# Nanobody design against neutrophil gelatinase-associated lipocalin

Target, neutrophil gelatinase-associated lipocalin: MPLGLLWLGLALLGALHAQAQDSTSDLIPAPPLSKVPLQQNFQDNQFQGKWYVVGLAGNAILREDKDPQKMYATIYELKEDKSYNVTSVLFRKKKCDYWIRTFVPGCQPGEFTLGNIKSYPGLTSYLVRVVSTNYNQHAMVFFKKVSQNREYFKITLYGRTKELTSELKENFIRFSKSLGLPENHIVFPVPIDQCIDG

Starting nanobody (both chains are numbered sequentially, not by an antibody scheme): QVQLAESGGGLVQAGGSLRLSCAASGRTPYIFKMGWFRQAPGKERDFVAGISLLFRKTYYADSVKGRFTITRDNYKNTLYLQMDSLKPEDTAVYYCKGSYLPPNRRTAEDVWGQGTLVTVSS

This is the structural model for those sequences.
Amino acid sequence: MPLGLLWLGLALLGALHAQAQDSTSDLIPAPPLSKVPLQQNFQDNQFQGKWYVVGLAGNAILREDKDPQKMYATIYELKEDKSYNVTSVLFRKKKCDYWIRTFVPGCQPGEFTLGNIKSYPGLTSYLVRVVSTNYNQHAMVFFKKVSQNREYFKITLYGRTKELTSELKENFIRFSKSLGLPENHIVFPVPIDQCIDG
Amino acid sequence: QVQLAESGGGLVQAGGSLRLSCAASGRTPYIFKMGWFRQAPGKERDFVAGISLLFRKTYYADSVKGRFTITRDNYKNTLYLQMDSLKPEDTAVYYCKGSYLPPNRRTAEDVWGQGTLVTVSS
């Protein structure tokens, strides 16, 4: 299963949760939120637009050499009520898959919760924290959710382009490791041209 | 159910201008792409111009670049095609097309308008 689909499909759709329960019983614990920085003075209008997922790490993320994760894109659109429409576009089975959800502002700028969480079977908690960004090149975003009473977390490395410097990727690796993730839970999706450029 | 209605077609002299409109009506789910196509008599429907609302990009056929401008009014769900420096070969029925995501679906569906005739006389 594509790693982006685990976060998008299983948690959002719920259709396969019963079969996945035993396979995730040995999850690396989510870090305390005190270990997850928050981007200071977050500018919601500047964060808008397309981000490529250049790096992906998490307790349910596992590198697979035989079927590498393909790059996908996530588009943030700020609504008048200051929530985001968030659309991920993936190339899957020769088609473009679109996954839409709403991020509602949380307790502090740069934090969000998932809108209409009751419409997602088995999902009881969902947190988004923008860890760092310069808005025009890169971002790191932390996600934590509780689905079927199991706690999942991930970090995404976002790029405005499909490539980022080695320095930024190494910083992403160091941050992911500081949250307890070993290297085989850190992947760099392979760039593609289908669906994600428009 | 989304429905598209074109307007603004008509007769114009070569070198003149027209502005086409495409209004979306009914319950309007997220429309992430819209565009204009045209069909001259006896020919296939050809792409003219498009806009990806999701990616915020515009696209033009080579034959209309620099003469046509596609824009959208986000508040009215209305697509426009400004056509300048019109030529007789621009004569066609112009169709609006939209791509939207139906509720609980992951794959986009397309909808077409009924078309509006543009005639450019020499």

All structures and binding effects described here come from a prediction model, not from laboratory measurements.

## p.Phe32Ile

Phe32, in the nanobody's CDR1, rests against target Tyr98. With isoleucine there, predicted affinity increases, and this variant becomes the reference.

Ile32 still contacts Tyr98, so this spot does not seem to need an aromatic ring. Elsewhere, binder Tyr30 gains a hydrogen bond to target Thr87, and binder Arg56 forms a salt bridge with target Glu77. The smaller side chain may let the loops settle into a better fit.

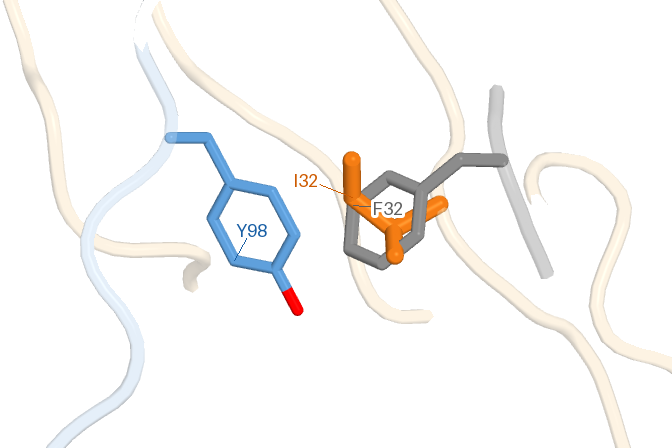
The p.Phe32Ile replacement beside target Tyr98, with the old side chain in gray, the new one in orange and the target in blue. Here and below, any dashes link polar atoms that lie close in one sampled model; the text goes by what most predictions agree on, which may be fewer bonds.

## p.Phe55Val

In CDR2, Phe55 lies against target Lys50, Ile75 and the C-terminal stretch Ile196, Asp197 and Gly198. The calculation strongly disfavors valine here, so the reference is unchanged.

Val55 only grazes Lys50 and Gly198. It is hydrophobic, but probably too short to span the surface that the ring covers.

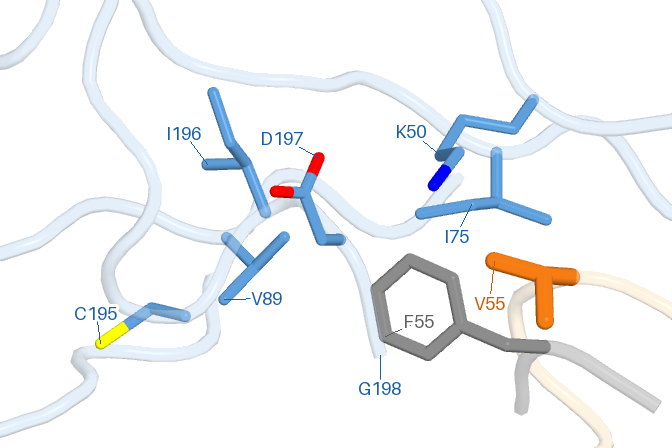
The p.Phe55Val replacement, with target residues including Lys50, Ile75 and Gly198.

## p.Leu54Ser

The neighboring CDR2 residue, Leu54, nestles among target Ile75, Thr87 and Tyr98. Serine is expected to hurt binding badly and is not kept.

Ser54 makes only faint contact with those same residues. Binder Phe55 picks up target Val89 and binder Arg106 picks up target Asp97, but these gains apparently cannot make up for leaving a largely nonpolar patch underfilled.

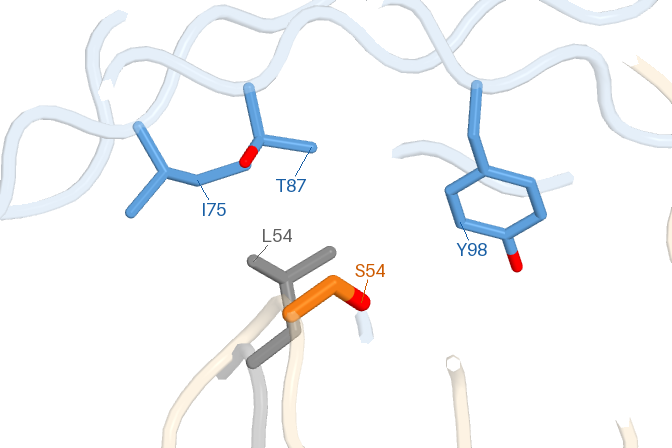
The p.Leu54Ser replacement among target Ile75, Thr87 and Tyr98.

## p.Leu54Asp

This variant swaps the same leucine, with its contacts to target Ile75, Thr87 and Tyr98, for a charged residue of similar size. Predicted affinity decreases sharply, and leucine stays.

The nanobody shifts on the target, and Asp54 ends up against target Lys50, hydrogen-bonded to its backbone. Binder Phe55 loses target Lys50, Ile75 and Ile196 and meets Glu77 instead, while binder Tyr30 and Leu53 find target Asn85 and Ile75, respectively. Burying a carboxylate in the leucine's site would be costly, which may explain the move.

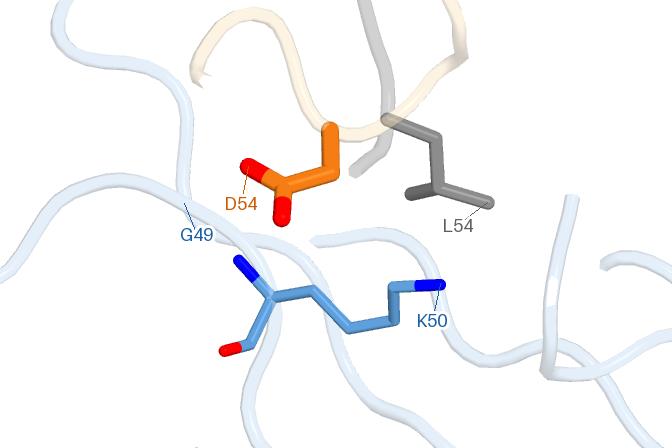
The p.Leu54Asp replacement near target Gly49 and Lys50, with the old binder overlaid on the new pose.

## p.Thr107Trp

Thr107, in CDR3, just brushes target Lys95, Cys96 and Asp97. Tryptophan is disfavored by the calculation and is dropped.

The indole does make fuller contact with those residues, and it reaches target Arg92 as well. The contacts alone do not explain the loss, a reminder that covering more surface need not improve a design.

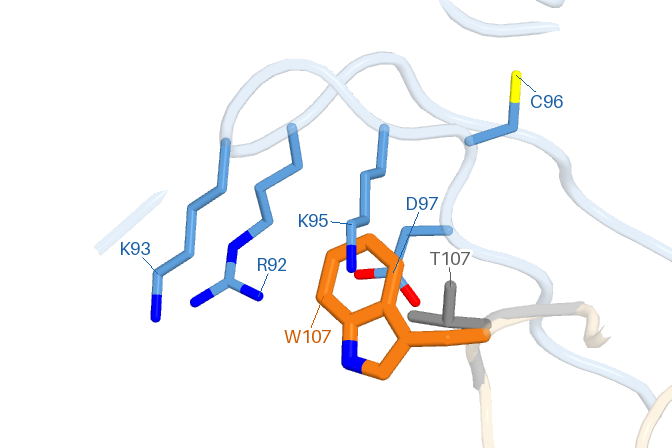
The p.Thr107Trp replacement beside target Arg92, Lys93, Lys95, Cys96 and Asp97.

## p.Thr107Lys

Next, lysine replaces the threonine that skims target Lys95, Cys96 and Asp97. Predicted affinity is essentially unchanged, and the reference keeps threonine.

Lys107 lies against Asp97 and forms a salt bridge with it. Such pairs often yield little net gain, since both charges give up water and a flexible side chain loses freedom.

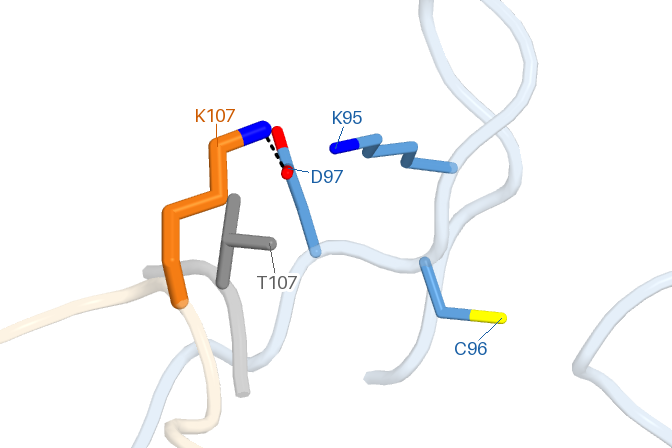
The p.Thr107Lys replacement beside target Lys95, Cys96 and Asp97.

## p.Ser52Asn

Ser52, in CDR2, has no stable contact with the target. Asparagine is expected to help, and it joins Ile32 in the new reference.

Asn52 makes only glancing contact with target Gly198, while binder Phe55 now also touches target Val89. The benefit may be indirect, through the shape of CDR2 and the placement of that ring.

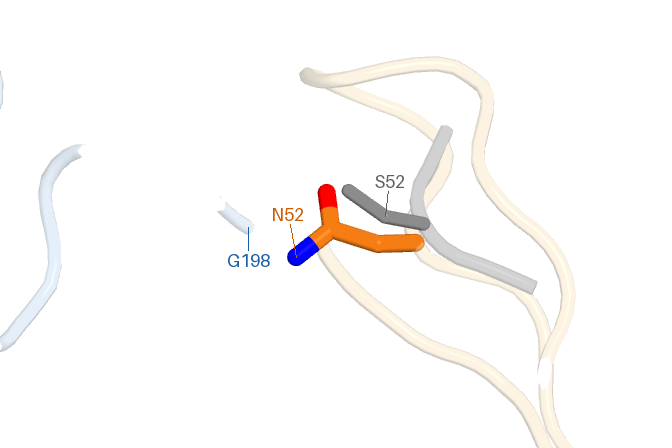
The p.Ser52Asn replacement near target Gly198.

## p.Thr107Pro

In this reference, binder Thr107 lightly touches target Cys96 and Asp97. Proline brings a large decrease in predicted affinity and is discarded.

Pro107 has no lasting target contact, and the backbone hydrogen bond between binder Arg106 and target Tyr98 disappears. Proline restricts backbone geometry and lacks an amide hydrogen, so it plausibly pulls the adjacent residue out of alignment with the target strand.

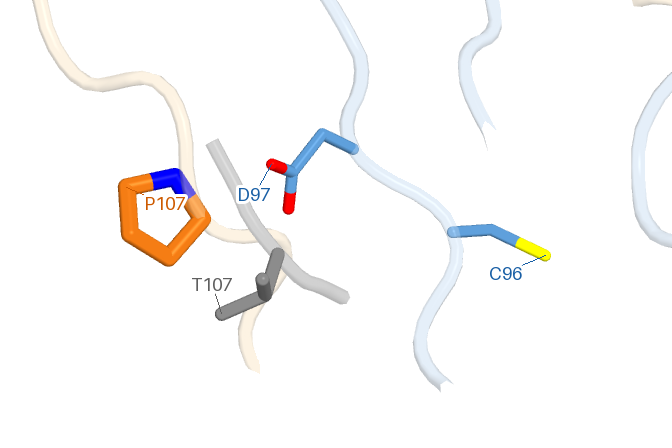
The p.Thr107Pro replacement near target Cys96 and Asp97.

## p.Phe55Tyr

Binder Phe55 now covers target Lys50, Ile75, Val89, Ile196, Asp197 and Gly198, and tyrosine adds a hydroxyl to its ring. The calculation disfavors the replacement, so phenylalanine remains.

Tyr55 hydrogen-bonds to the backbone of target Cys195 but no longer packs against Val89 or Ile196. Accommodating the hydroxyl may displace the ring and cost more than the new bond returns.

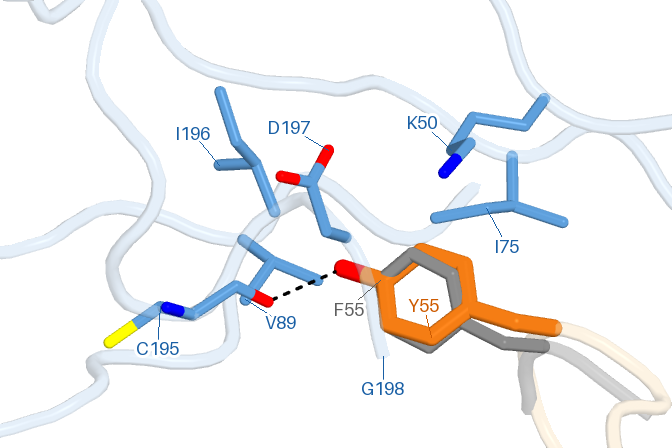
The p.Phe55Tyr replacement, with target residues including Val89, Cys195 and Ile196.

## p.Pro29Phe

Pro29 sits in CDR1 without any persistent target contact. The calculation shows no real preference between it and phenylalanine, and the reference stands.

Phe29 does not engage the target either, so its extra hydrophobic surface presumably has nothing to contribute.

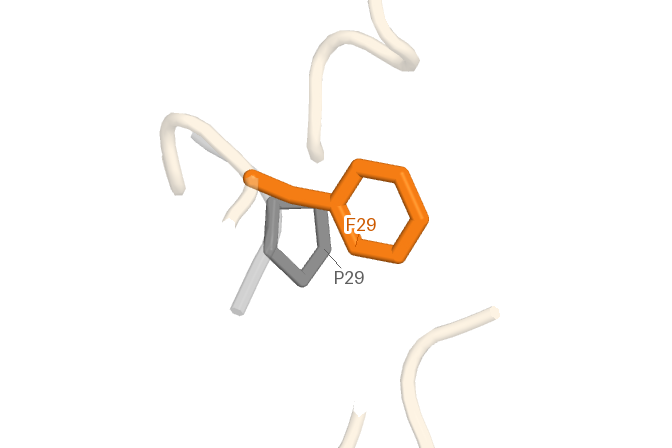
The p.Pro29Phe replacement, with no target residue close enough to draw.

## p.Leu101Arg

Leu101, in CDR3, leans on target Tyr98 and Ile100. Predicted affinity decreases with arginine, which is not carried forward.

Arg101 touches the same residues, but its charged tip gains no salt bridge or hydrogen bond to the target. An unpaired charge probably suits this hydrophobic surface less well than a compact leucine.

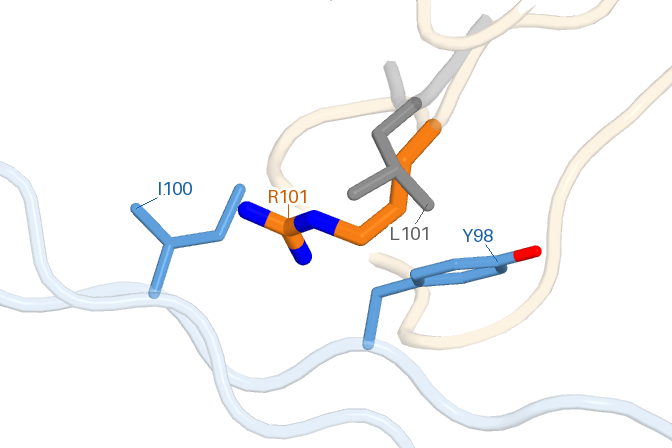
The p.Leu101Arg replacement beside target Tyr98 and Ile100.

## p.Tyr30Val + p.Phe55Tyr

Tyr30, in CDR1, hydrogen-bonds to target Thr87 and contacts Ile100, while binder Phe55 spans target Lys50, Ile75, Val89 and the C-terminal residues. Replacing both is expected to hurt, and neither change is kept.

Val30 retains Ile100 but has no hydroxyl to offer Thr87. Tyr55 again bonds to the backbone of target Cys195 and loses Val89, though this time it keeps Ile196. Binder Lys57 also loses its hydrogen bond to the backbone of target Asp197. Since p.Phe55Tyr is already disfavored alone, the valine's own effect is unclear.

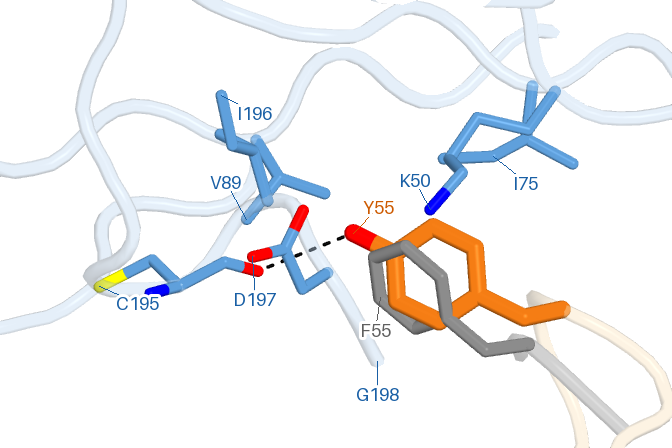
The p.Phe55Tyr replacement in the double variant, with target residues including Val89, Cys195 and Asp197.

## p.Leu54Phe

Here an aromatic ring takes the place of the binder leucine that sits among target Ile75, Thr87 and Tyr98. The calculation comes out heavily against it, leaving the reference as it is.

Phe54 keeps Thr87 and Tyr98 but loses Ile75. Taken with the serine and aspartate variants, this suggests that the site needs the right shape as well as a nonpolar side chain.

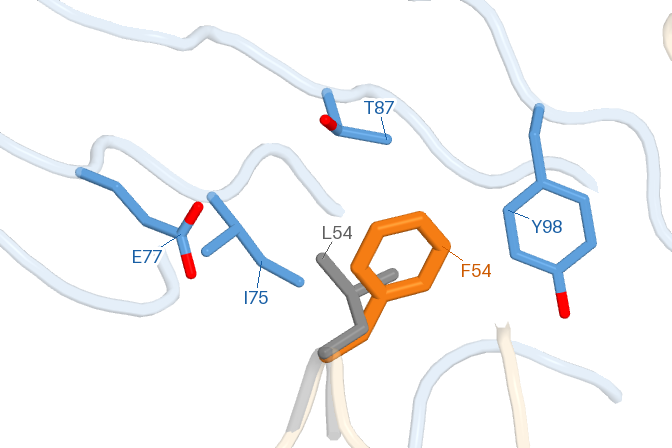
The p.Leu54Phe replacement among target Ile75, Glu77, Thr87 and Tyr98.

## p.Leu101Trp

Binder Leu101, which contacts target Tyr98 and Ile100, is replaced by tryptophan. Predicted affinity decreases steeply, so leucine is retained.

The pose changes, and Trp101 keeps only Tyr98. Binder Ile32 moves onto target Ile100, binder Lys33 meets Tyr98, and binder Asn52 hydrogen-bonds to that tyrosine. However, the backbone bond from binder Arg106 to Tyr98 is lost. The indole seems too bulky for the original arrangement.

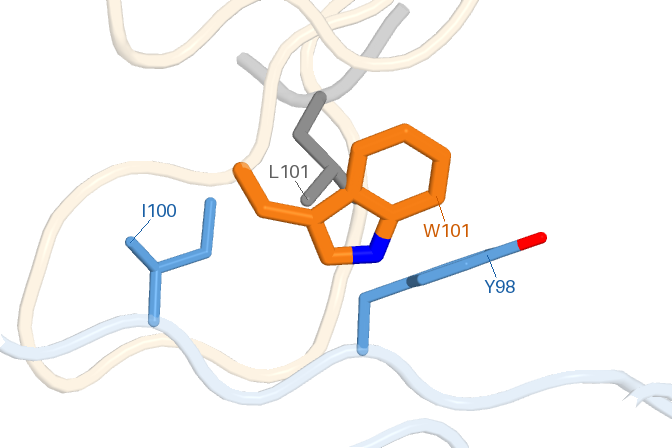
The p.Leu101Trp replacement beside target Tyr98 and Ile100.

## p.Phe55Leu

Leucine now stands in for binder Phe55, whose ring reaches target Lys50, Ile75, Val89 and Ile196 through Gly198. This replacement is expected to hurt binding and is set aside.

Leu55 holds on to just Ile75 and Asp197. The predicted loss is milder than with valine, although that comparison uses an earlier reference. Both results fit a site that needs a broad nonpolar face.

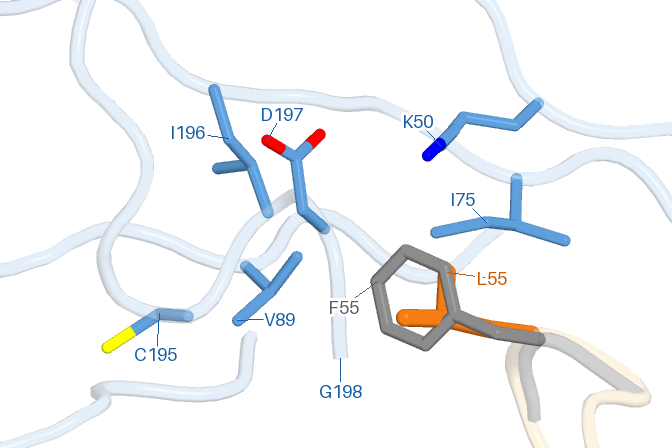
The p.Phe55Leu replacement, with target residues including Lys50, Ile75 and Asp197.

## p.Thr28Gly + p.Thr107Phe

Thr28, in CDR1, has no regular target contact, and Thr107, in CDR3, only skims target Cys96 and Asp97. Together, the replacements are favored by the calculation, and the variant becomes the reference.

Gly28 still makes no stable contact, whereas Phe107 lies against target Lys93, Lys95, Cys96 and Asp97. Binder Arg106 gains contact with Asp97 and hydrogen bonds to the backbone of target Leu8 and Gly9. The phenyl ring may fit this loop and strand better than the larger indole, but glycine could also help by freeing the CDR1 backbone. Neither replacement is tried alone, so the gain belongs to the pair.

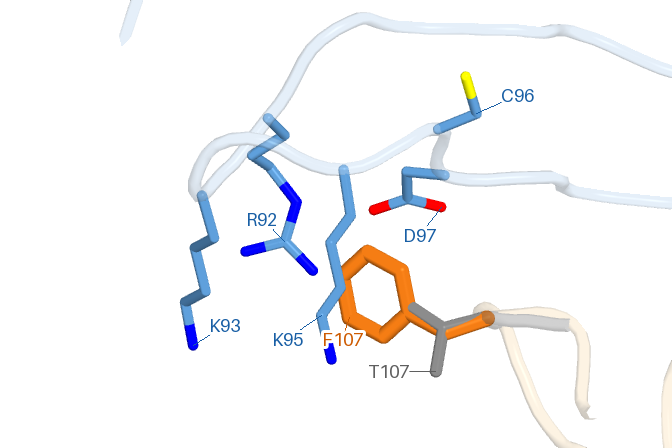
The p.Thr107Phe replacement beside target Arg92, Lys93, Lys95, Cys96 and Asp97.

## The resulting design

The best design overall carries p.Thr28Gly + p.Phe32Ile + p.Ser52Asn + p.Thr107Phe. The calculation favors it over the starting nanobody by a wide margin and models its interface with confidence.

Final sequence: QVQLAESGGGLVQAGGSLRLSCAASGRGPYIIKMGWFRQAPGKERDFVAGINLLFRKTYYADSVKGRFTITRDNYKNTLYLQMDSLKPEDTAVYYCKGSYLPPNRRFAEDVWGQGTLVTVSS

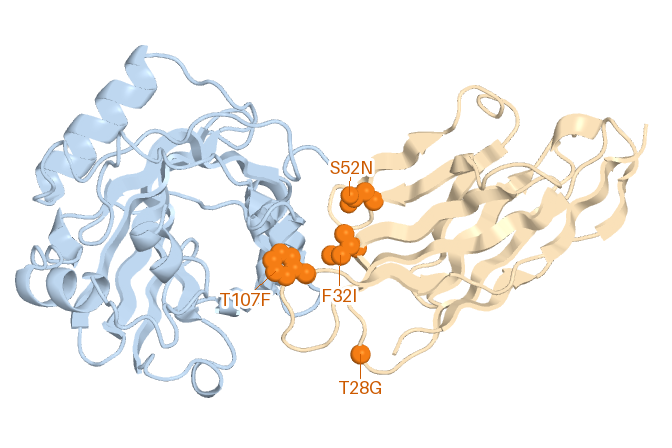
The final complex, with the target in pale blue, the binder in pale orange and the side chains that differ from the start as orange spheres.

## What this target wants from a binder

The predictions favor a closely fitted hydrophobic core. Binder position 54 prefers leucine against target Ile75, Thr87 and Tyr98, and position 55 prefers phenylalanine between target Lys50, Ile75, Val89 and the C-terminus. Binder Leu101 covers target Tyr98 and Ile100, flanked by Ile32 on the former and Tyr30 on the latter. Asparagine is favored over serine at binder position 52, perhaps for how it shapes CDR2.

Polar contacts surround this core in the final model. Binder Arg56 pairs with target Glu77, and binder Lys57 bonds to the backbone of target Asp197. Binder Arg106 packs against target Leu10 and Trp99, forms a salt bridge with Asp97, and bonds to the backbone of Leu8, Gly9 and Tyr98. Its backbone bond to Tyr98 looks worth protecting, since both variants that lose it are strongly disfavored. Next door, Phe107 is favored in combination with Gly28.

On the binder, the calculations argue against serine, aspartate or phenylalanine at 54, a smaller side chain or an added hydroxyl at 55, arginine or tryptophan at 101, and proline or tryptophan at 107. Overall they favor side chains that fit the existing pose, and an extra hydrogen bond or salt bridge is no guarantee of higher predicted affinity.